Side-chain swaps in a nanobody designed against a FeoA-like protein

The target was a bacterial ferrous iron transporter FeoA-like domain-containing protein.

Target sequence: MKKSNITAEKQLLLKKLSMANSGDEGRIVSVHGDNRFLSRITSMGLTIGSAINVIQNENKRPILVHARDTMIAINRKECEKILLEVMEK

Starting nanobody, numbered sequentially along the chain: QVQLVESGGALVQPGGSLRLSCAASGFDPSIFIARWYRQAPGKEREWVAGMRSIGDSTSYEDSVKGRFTISRDDARNTVYLQMNSLKPEDTAVYYCNVNYVPNYWGQGTQVTVSS

Co-folded model of the target and the binder:
């Protein structure tokens, strides 16, 4: 017997990282940008399929995320290029 | 912003079949989450079926499993709901949603299953 009836197809949202809320838990499903940007994001371990936790998203500040036991601050323009799957609360 | 138009609703007899269409635009065809909901008179809207392009996965509300199939035409921006073995309890206005926008609903399409 399943303990949960939650399914990805029923409860997931697609959000730009720039629009994510503090406490959102998600996976990266898309990253767009030039090769320099893609290389930098990848070197930080932020690739398609990566799990991330959004720690802080406050107006006009870089967005703080936690990924692979590392805290990463990402500029807002860059966060607009990163798409997440996030569970609807 | 995704724009959605549902169609294909009709009056059908119990045991009949019907295919609903959702013409959608403004989304990335390689990365999407599509869902069907329904709302019977006097009831709250309920989720019926969903699919994710990532992982090529689908799921269904228990009462429609084995009877309903959600699908997508890659050549068109169209999501379908194939409904077989229809029952009077399936009578509702059916709504689609692509890339889930919590407060955005189209007009829906009416499905009526009656003798």
């Amino acid at each position: 017997m399943k303990k949960s009836n939650i399914t990805a197809e029923k409860q997931l949202l697609l959000k730009k990282l720039s629009m994510a809320n503090s406490g959102d838990e998600g996976r990266i499903v898309s990253v767009h940008g030039d090769n320099r940007f893609l290389s930098r994001i990848t070197s930080m371990g932020l690739t398609i399929g990566s799990a991330i936790n959004v720690i802080q998203n406050e107006n006009k500040r870089p967005i703080l995320v936690h990924a692979r036991d590392t805290m990463i601050a990402i500029n807002r323009k860059e966060c607009e290029k990163i798409l997440l799957e996030v569970m609807e609360k | 912003q995704v724009q959605l138009v549902e169609s294909g609703g009709a009056l059908v007899q119990p045991g009949g079949s019907l295919r609903l269409s959702c013409a959608a635009s403004g989304f990335d065809p390689s990365i999407f989450i599509a869902r069907w909901y329904r709302q019977a008179p006097g009831k709250e809207r309920e989720w019926v079926a969903g699919m994710r392009s990532i992982g090529d996965s689908t799921s269904y509300e228990d009462s429609v499993k084995g009877r309903f199939t959600i699908s997508r035409d890659d050549a068109r921006n169209t999501v379908y709901l194939q409904m077989n073995s229809l029952k009077p309890e399936d009578t509702a206005v059916y709504y689609c949603n692509v890339n889930y926008v919590p407060n955005y609903w189209g007009q829906g399409t009416q499905v009526t299953v009656s003798s």

All structures and binding outcomes here were predicted from computer models, not measured.

1. The first mutant swapped I to F at position 33 and R to V at position 52, and was predicted to bind far worse than the starting design. Binder I33 had rested against target L12 and L14, while binder R52 had formed a salt bridge with target E85. The mutant could not be placed reliably. Crowding by the ring or loss of the charge could have been responsible.

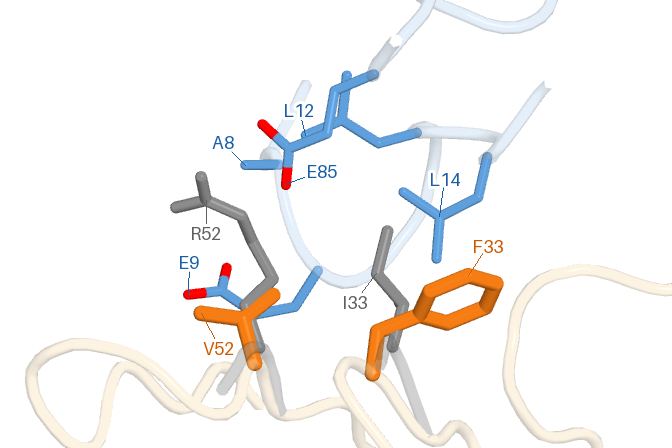
I to F at 33 and R to V at 52, overlaid on the earlier pose, with old side chains gray, new ones orange, and target A8, E9, L12, L14 and E85 blue. Here and below, any dashes link polar atoms that lie close in one sampled model; some don't hold up in repeat predictions, and the text doesn't count them.

2. Swapping only I to L at position 33 scored below the starting design. The packing against target L12 and L14 gave way to an uncertain pose. Since isoleucine and leucine differ in branching but not size, shape probably mattered here as well as hydrophobicity.

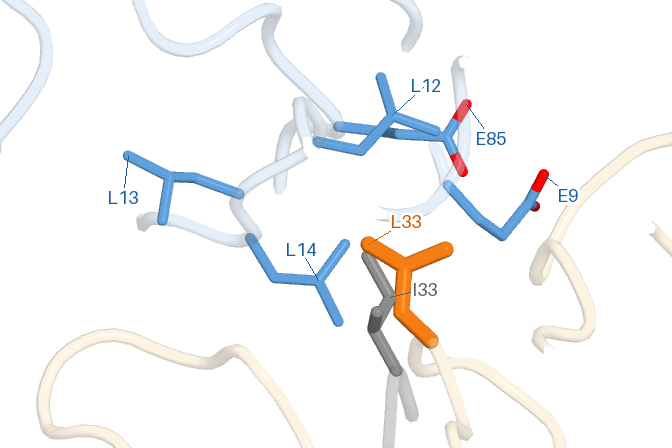
I to L at 33, beside target L12, L13 and L14.

3. Together, I to W at position 54 and S to G at position 59 were predicted to stabilize the complex, giving a new best design so far. Binder I54 had touched only target V29, whereas tryptophan also reached L12 and L14 and hydrogen-bonded to E85. Glycine gave up the serine's hydrogen bonds to target T7 and E9. The broader packing may have outweighed that loss, but neither swap was tested alone.

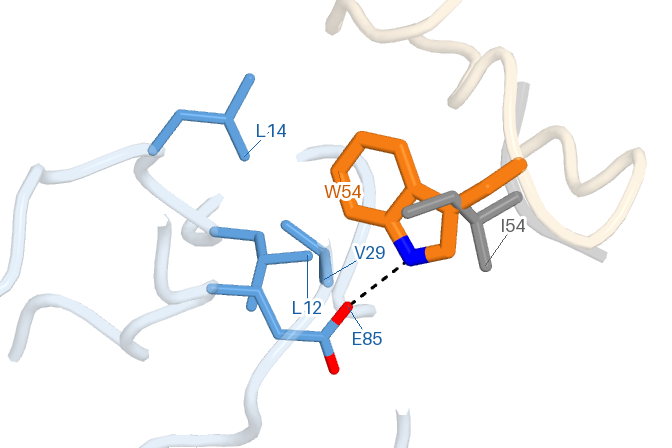
I to W at 54, with target L12, L14, V29 and E85.

4. With W to L at position 54, the nanobody was expected to be a stronger binder still, and L54 was carried forward with G59. Leucine kept target V29 but exchanged the tryptophan's other partners for R27 and I48. Nearby, binder R52 gained packing against target E9 and E85, though it lost a salt bridge to E9 and approached the like-charged R27. A compact aliphatic side chain apparently suited this patch.

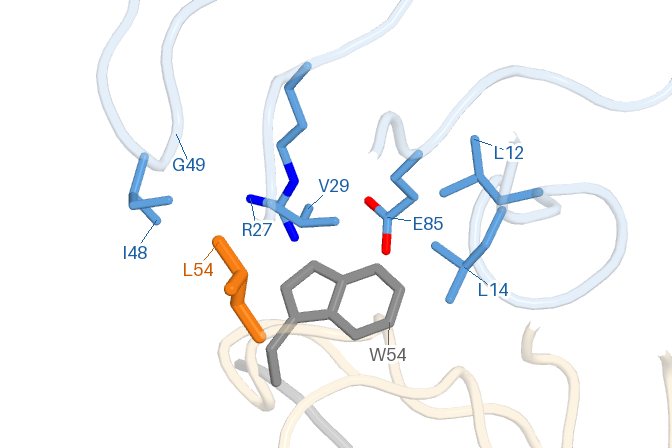
W to L at 54, with target L14, R27, V29, I48 and E85.

5. The swap of N to Y at position 99, in CDR3, was predicted to destabilize the complex relative to the best design so far. Both side chains lay against target L13, but only asparagine hydrogen-bonded to the backbone of target L14. A short amide plausibly fitted this strand better than a bulky ring.

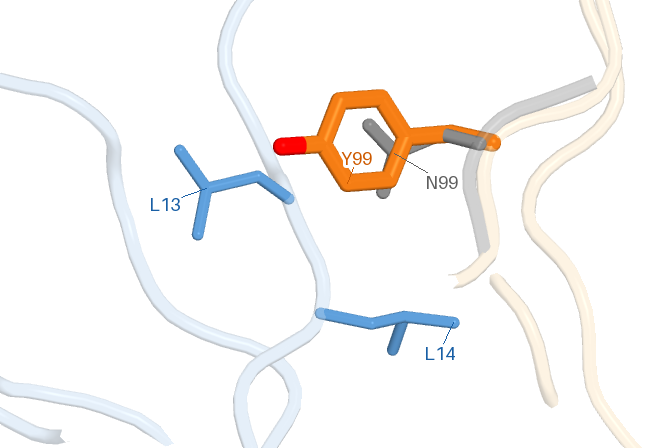
N to Y at 99, next to target L13 and L14.

6. A mutant with S to Y at position 53 and L to Y at position 54 was far less likely to bind, by the model. Binder S53 had hydrogen-bonded to target E85 through both backbone and side chain, and binder L54 had covered target R27, V29 and I48. Neither tyrosine found a lasting partner, suggesting that this part of CDR2 could not seat two adjacent rings.

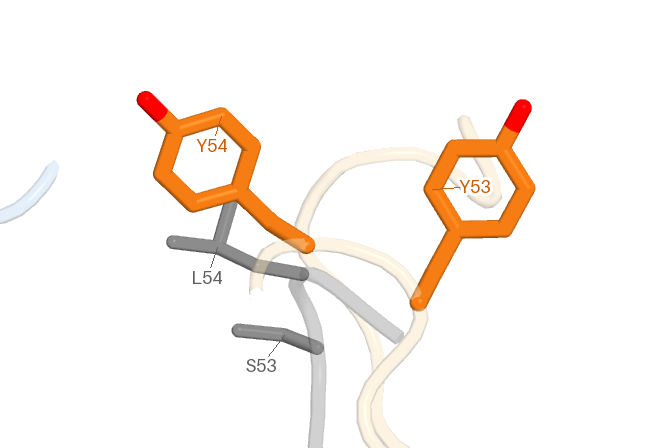
S to Y at 53 and L to Y at 54, with the old binder overlaid on the new pose.

7. Combining L to F at position 54 with S to P at position 57 scored far below the best design so far. No dependable pose emerged. Proline could not supply the hydrogen bond from binder S57 to target E9, and may have distorted the loop. Tryptophan had been accommodated at 54, so ring size alone was an unlikely explanation.

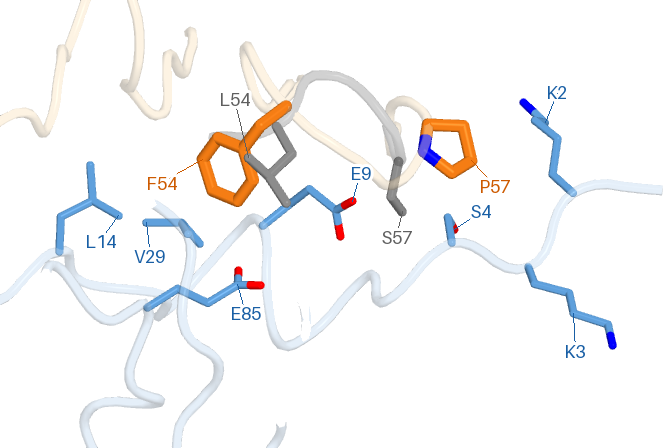
L to F at 54 and S to P at 57, with target residues including E9, L14, V29 and E85.

8. Swapping I to D at position 31 and G to D at position 50 was predicted to destabilize the complex greatly. Binder I31 had leaned on target V29, and binder G50 had grazed target E9. The mutant's placement was uncertain, but acids beside a hydrophobic valine and a negative glutamate could both have been costly.

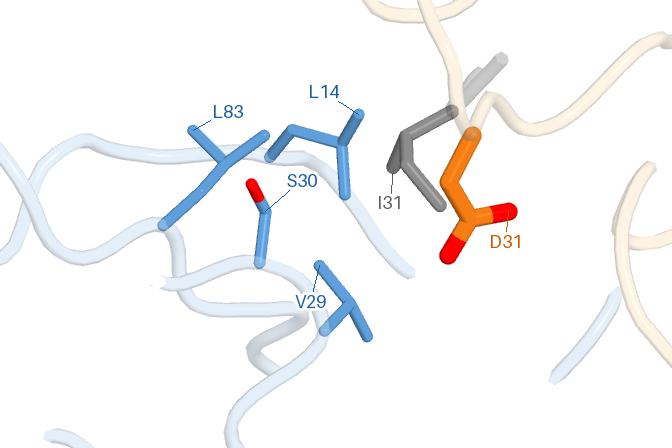
I to D at 31, overlaid on the earlier pose, with target L14, V29, S30 and L83.

9. The mutant carrying R to T at position 52 and T to V at position 58 was expected to be a weaker binder. Threonine at 52 still touched target E85 but could not replace the arginine's salt bridge or its packing against target E9 and L12. Binder S57 also lost its hydrogen bond to target E9. Position 58 made little contact either way, leaving the arginine's removal the likelier cause.

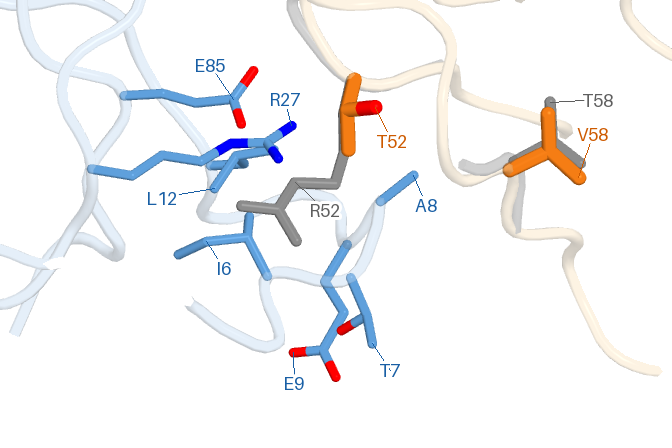
R to T at 52 and T to V at 58, near target A8, E9, L12 and E85.

10. With I to P at position 33 and S to E at position 57, predicted binding was far worse. Binder I33 had spanned target L12, L13 and L14, but proline reached only L14. The new glutamate lay against target I6 and made no hydrogen bond to E9, perhaps because the acids repelled each other. The pose shifted, and binder R35 and W47 each lost a contact with target K10.

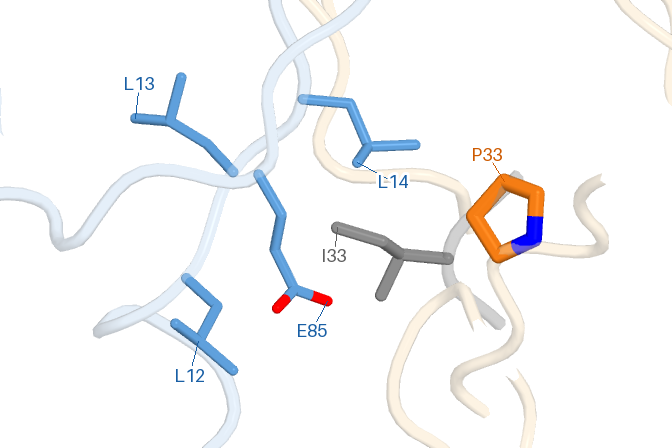
I to P at 33, with target L12, L13, L14 and E85.

11. Pairing S to I at position 57 with N to A at position 99 made the nanobody less likely to bind, by the model. The old side chains had hydrogen-bonded to target E9 and the L14 backbone, respectively, and their nonpolar replacements merely brushed those residues. Binder R52 also moved its salt bridge from target E85 to E9. Any of these polar changes could have contributed.

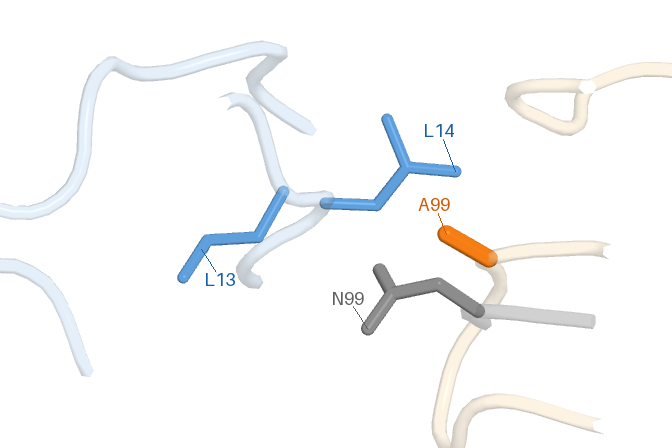
N to A at 99, beside target L13 and L14.

12. Swapping S to A at position 53 and Y to N at position 100 scored about level with the best design so far, and was not kept. Alanine retained the backbone hydrogen bond to target E85 and touched V29, while asparagine traded faint contacts with target L14 and L83 for packing against L13. The serine's side-chain bond to target E85 disappeared, as did the bond from binder N99 to target L14, so these were seemingly dispensable or compensated here.

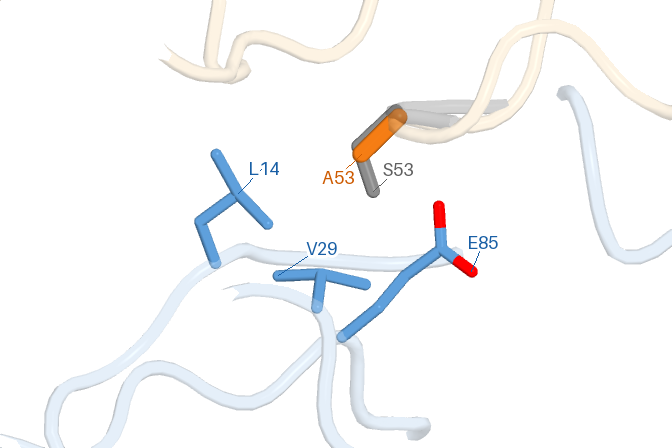
S to A at 53, with target L14, V29 and E85.

13. A far weaker binder was expected from I to H at position 31 plus L to Q at position 54. Histidine met target S30 in place of V29, and glutamine kept no stable hold on target R27, V29 or I48. Both swaps withdrew hydrophobic cover from V29, a probable reason for the decline.

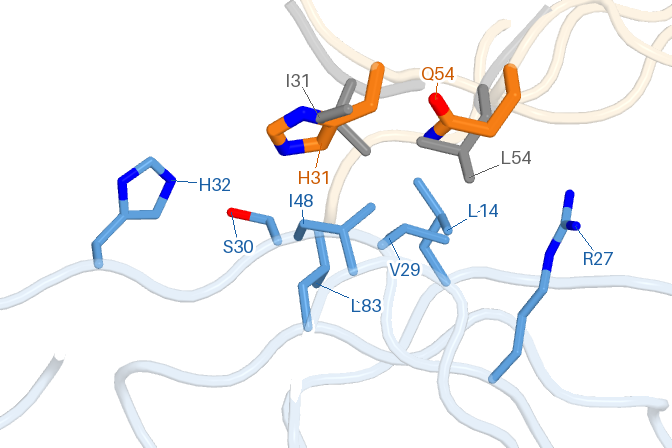
I to H at 31 and L to Q at 54, around target R27, V29, S30 and I48.

14. The combination of I to R at position 33 and Y to M at position 100 scored far below the best design so far. Methionine settled against target L14, but arginine kept none of the isoleucine's contacts with target L12, L13 and L14. Binder D56 also lost its salt bridge to target R27. A long, charged side chain was presumably a poor match for the leucines.

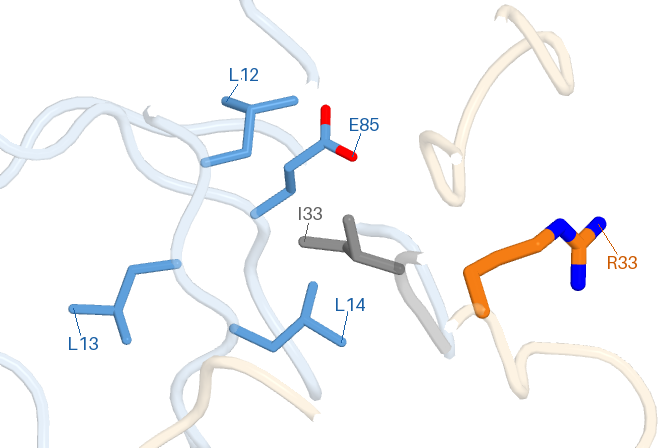
I to R at 33, with target L12, L13, L14 and E85.

15. On its own, S to N at position 53 was predicted to bind far worse. Asparagine preserved the backbone hydrogen bond to target E85, lost the side-chain one, and pressed against target L14 and V29. Binder I31 lost its contact with V29. Because the alanine mutant had managed without the hydroxyl, added bulk was the more convincing explanation.

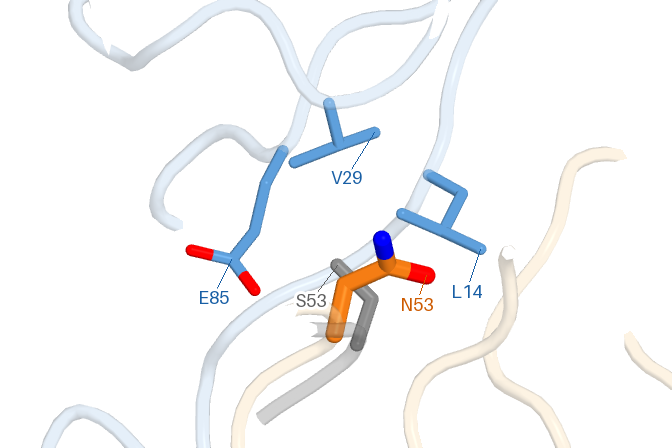
S to N at 53, near target L14, V29 and E85.

16. Swapping R to M at position 35 and S to V at position 53 left the nanobody much less likely to bind, by the model. No trustworthy pose was found. Binder R35 had hydrogen-bonded to the backbone of target E9, K10 and L12, which methionine's side chain could not do. Branched valine may also have crowded position 53, so the two effects could not be separated.

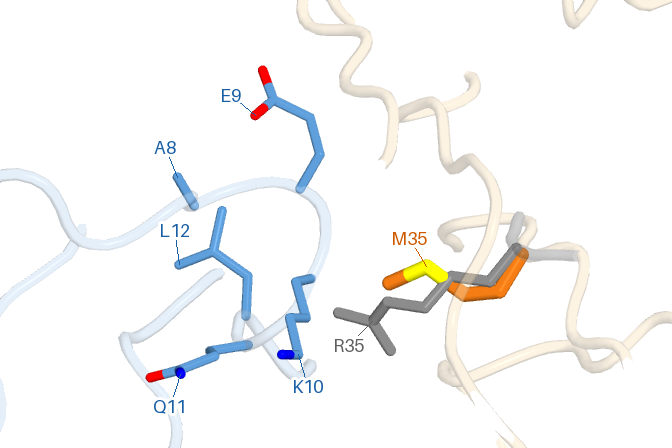
R to M at 35, overlaid on the earlier pose, with target A8 through L12.

17. The mutant with V to L at position 101 and P to K at position 102 was predicted to bind better, and became the best design so far. Binder V101 had touched target L14, whereas the longer leucine lay against target K15 and K16, perhaps using their hydrocarbon stems. Position 102 had no persistent target contact before or after, although removing proline could have helped by freeing the loop.

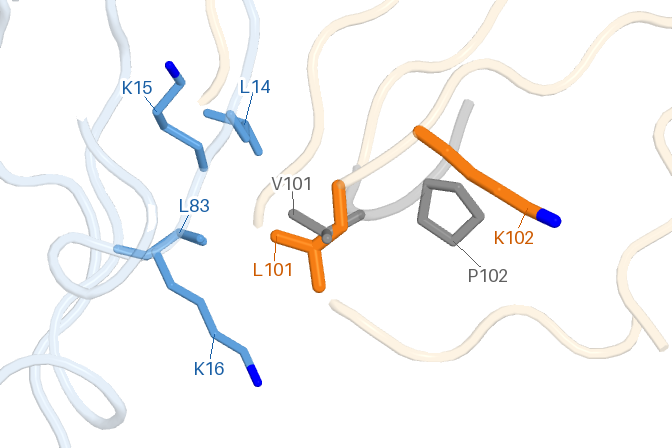
V to L at 101 and P to K at 102, with target L14, K15, K16 and L83.

18. Introducing G to K at position 50 and S to R at position 53 was predicted to destabilize that complex severely. Binder G50 had skimmed target E9, and binder S53 had contacted target L14 and E85, but neither replacement engaged the target steadily. The nanobody shifted, and its R35 lost hydrogen bonds to the backbone of target E9 and K10. There was probably too little room for such long side chains.

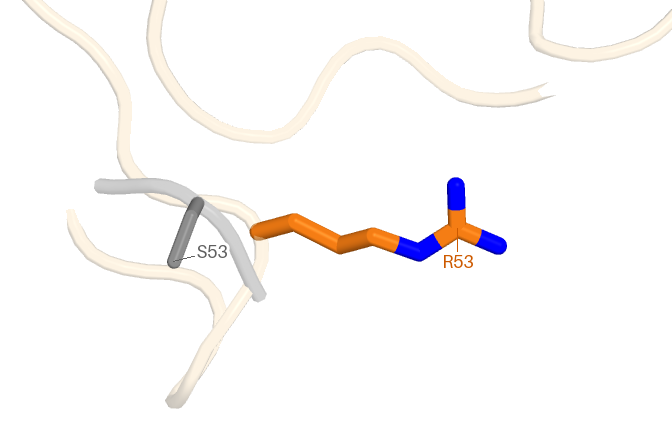
S to R at 53, with the old binder overlaid on the new pose.

The best design overall was mutant 17, which was predicted to bind far better than the start. It carried I to L at position 54, S to G at position 59, V to L at position 101 and P to K at position 102.

Final sequence: QVQLVESGGALVQPGGSLRLSCAASGFDPSIFIARWYRQAPGKEREWVAGMRSLGDSTGYEDSVKGRFTISRDDARNTVYLQMNSLKPEDTAVYYCNVNYLKNYWGQGTQVTVSS

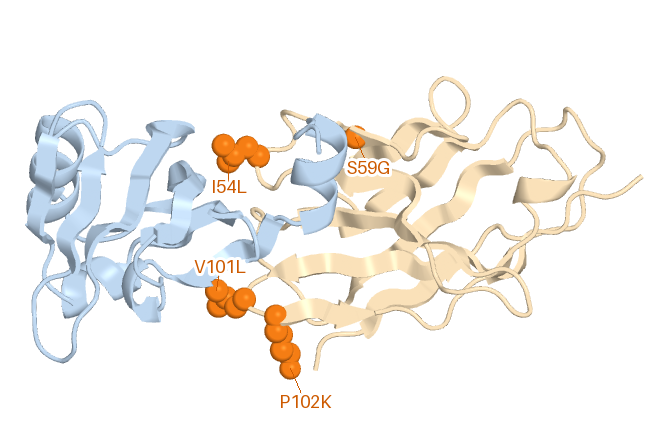
The final complex, with the target pale blue, the binder pale orange and side chains that differ from the start as orange spheres.

The predictions favored aliphatic side chains over the target's strands: binder I33 on target L12 to L14, binder I31 and L54 around target V29, and binder L101, tested only with K102, on target K15 and K16. Fit mattered, since isoleucine outperformed leucine at 33 and leucine outperformed tryptophan at 54.

Around that packing, the favored design used binder R35 and N99 to hydrogen-bond to the target backbone, binder R52 and D56 to pair with the opposite charges of target E85 and R27, and binder S57 to hydrogen-bond to target E9. Position 53 did best with a small residue, serine or alanine, whose backbone bonded to target E85.

The predictions argued against larger residues at 53 and tyrosine at 99. On the less certain evidence of paired swaps, they also disfavored charge at 50, polar or charged residues at 31, 33 and 54, proline at 33 or 57, and removal of the arginine at 35 or 52.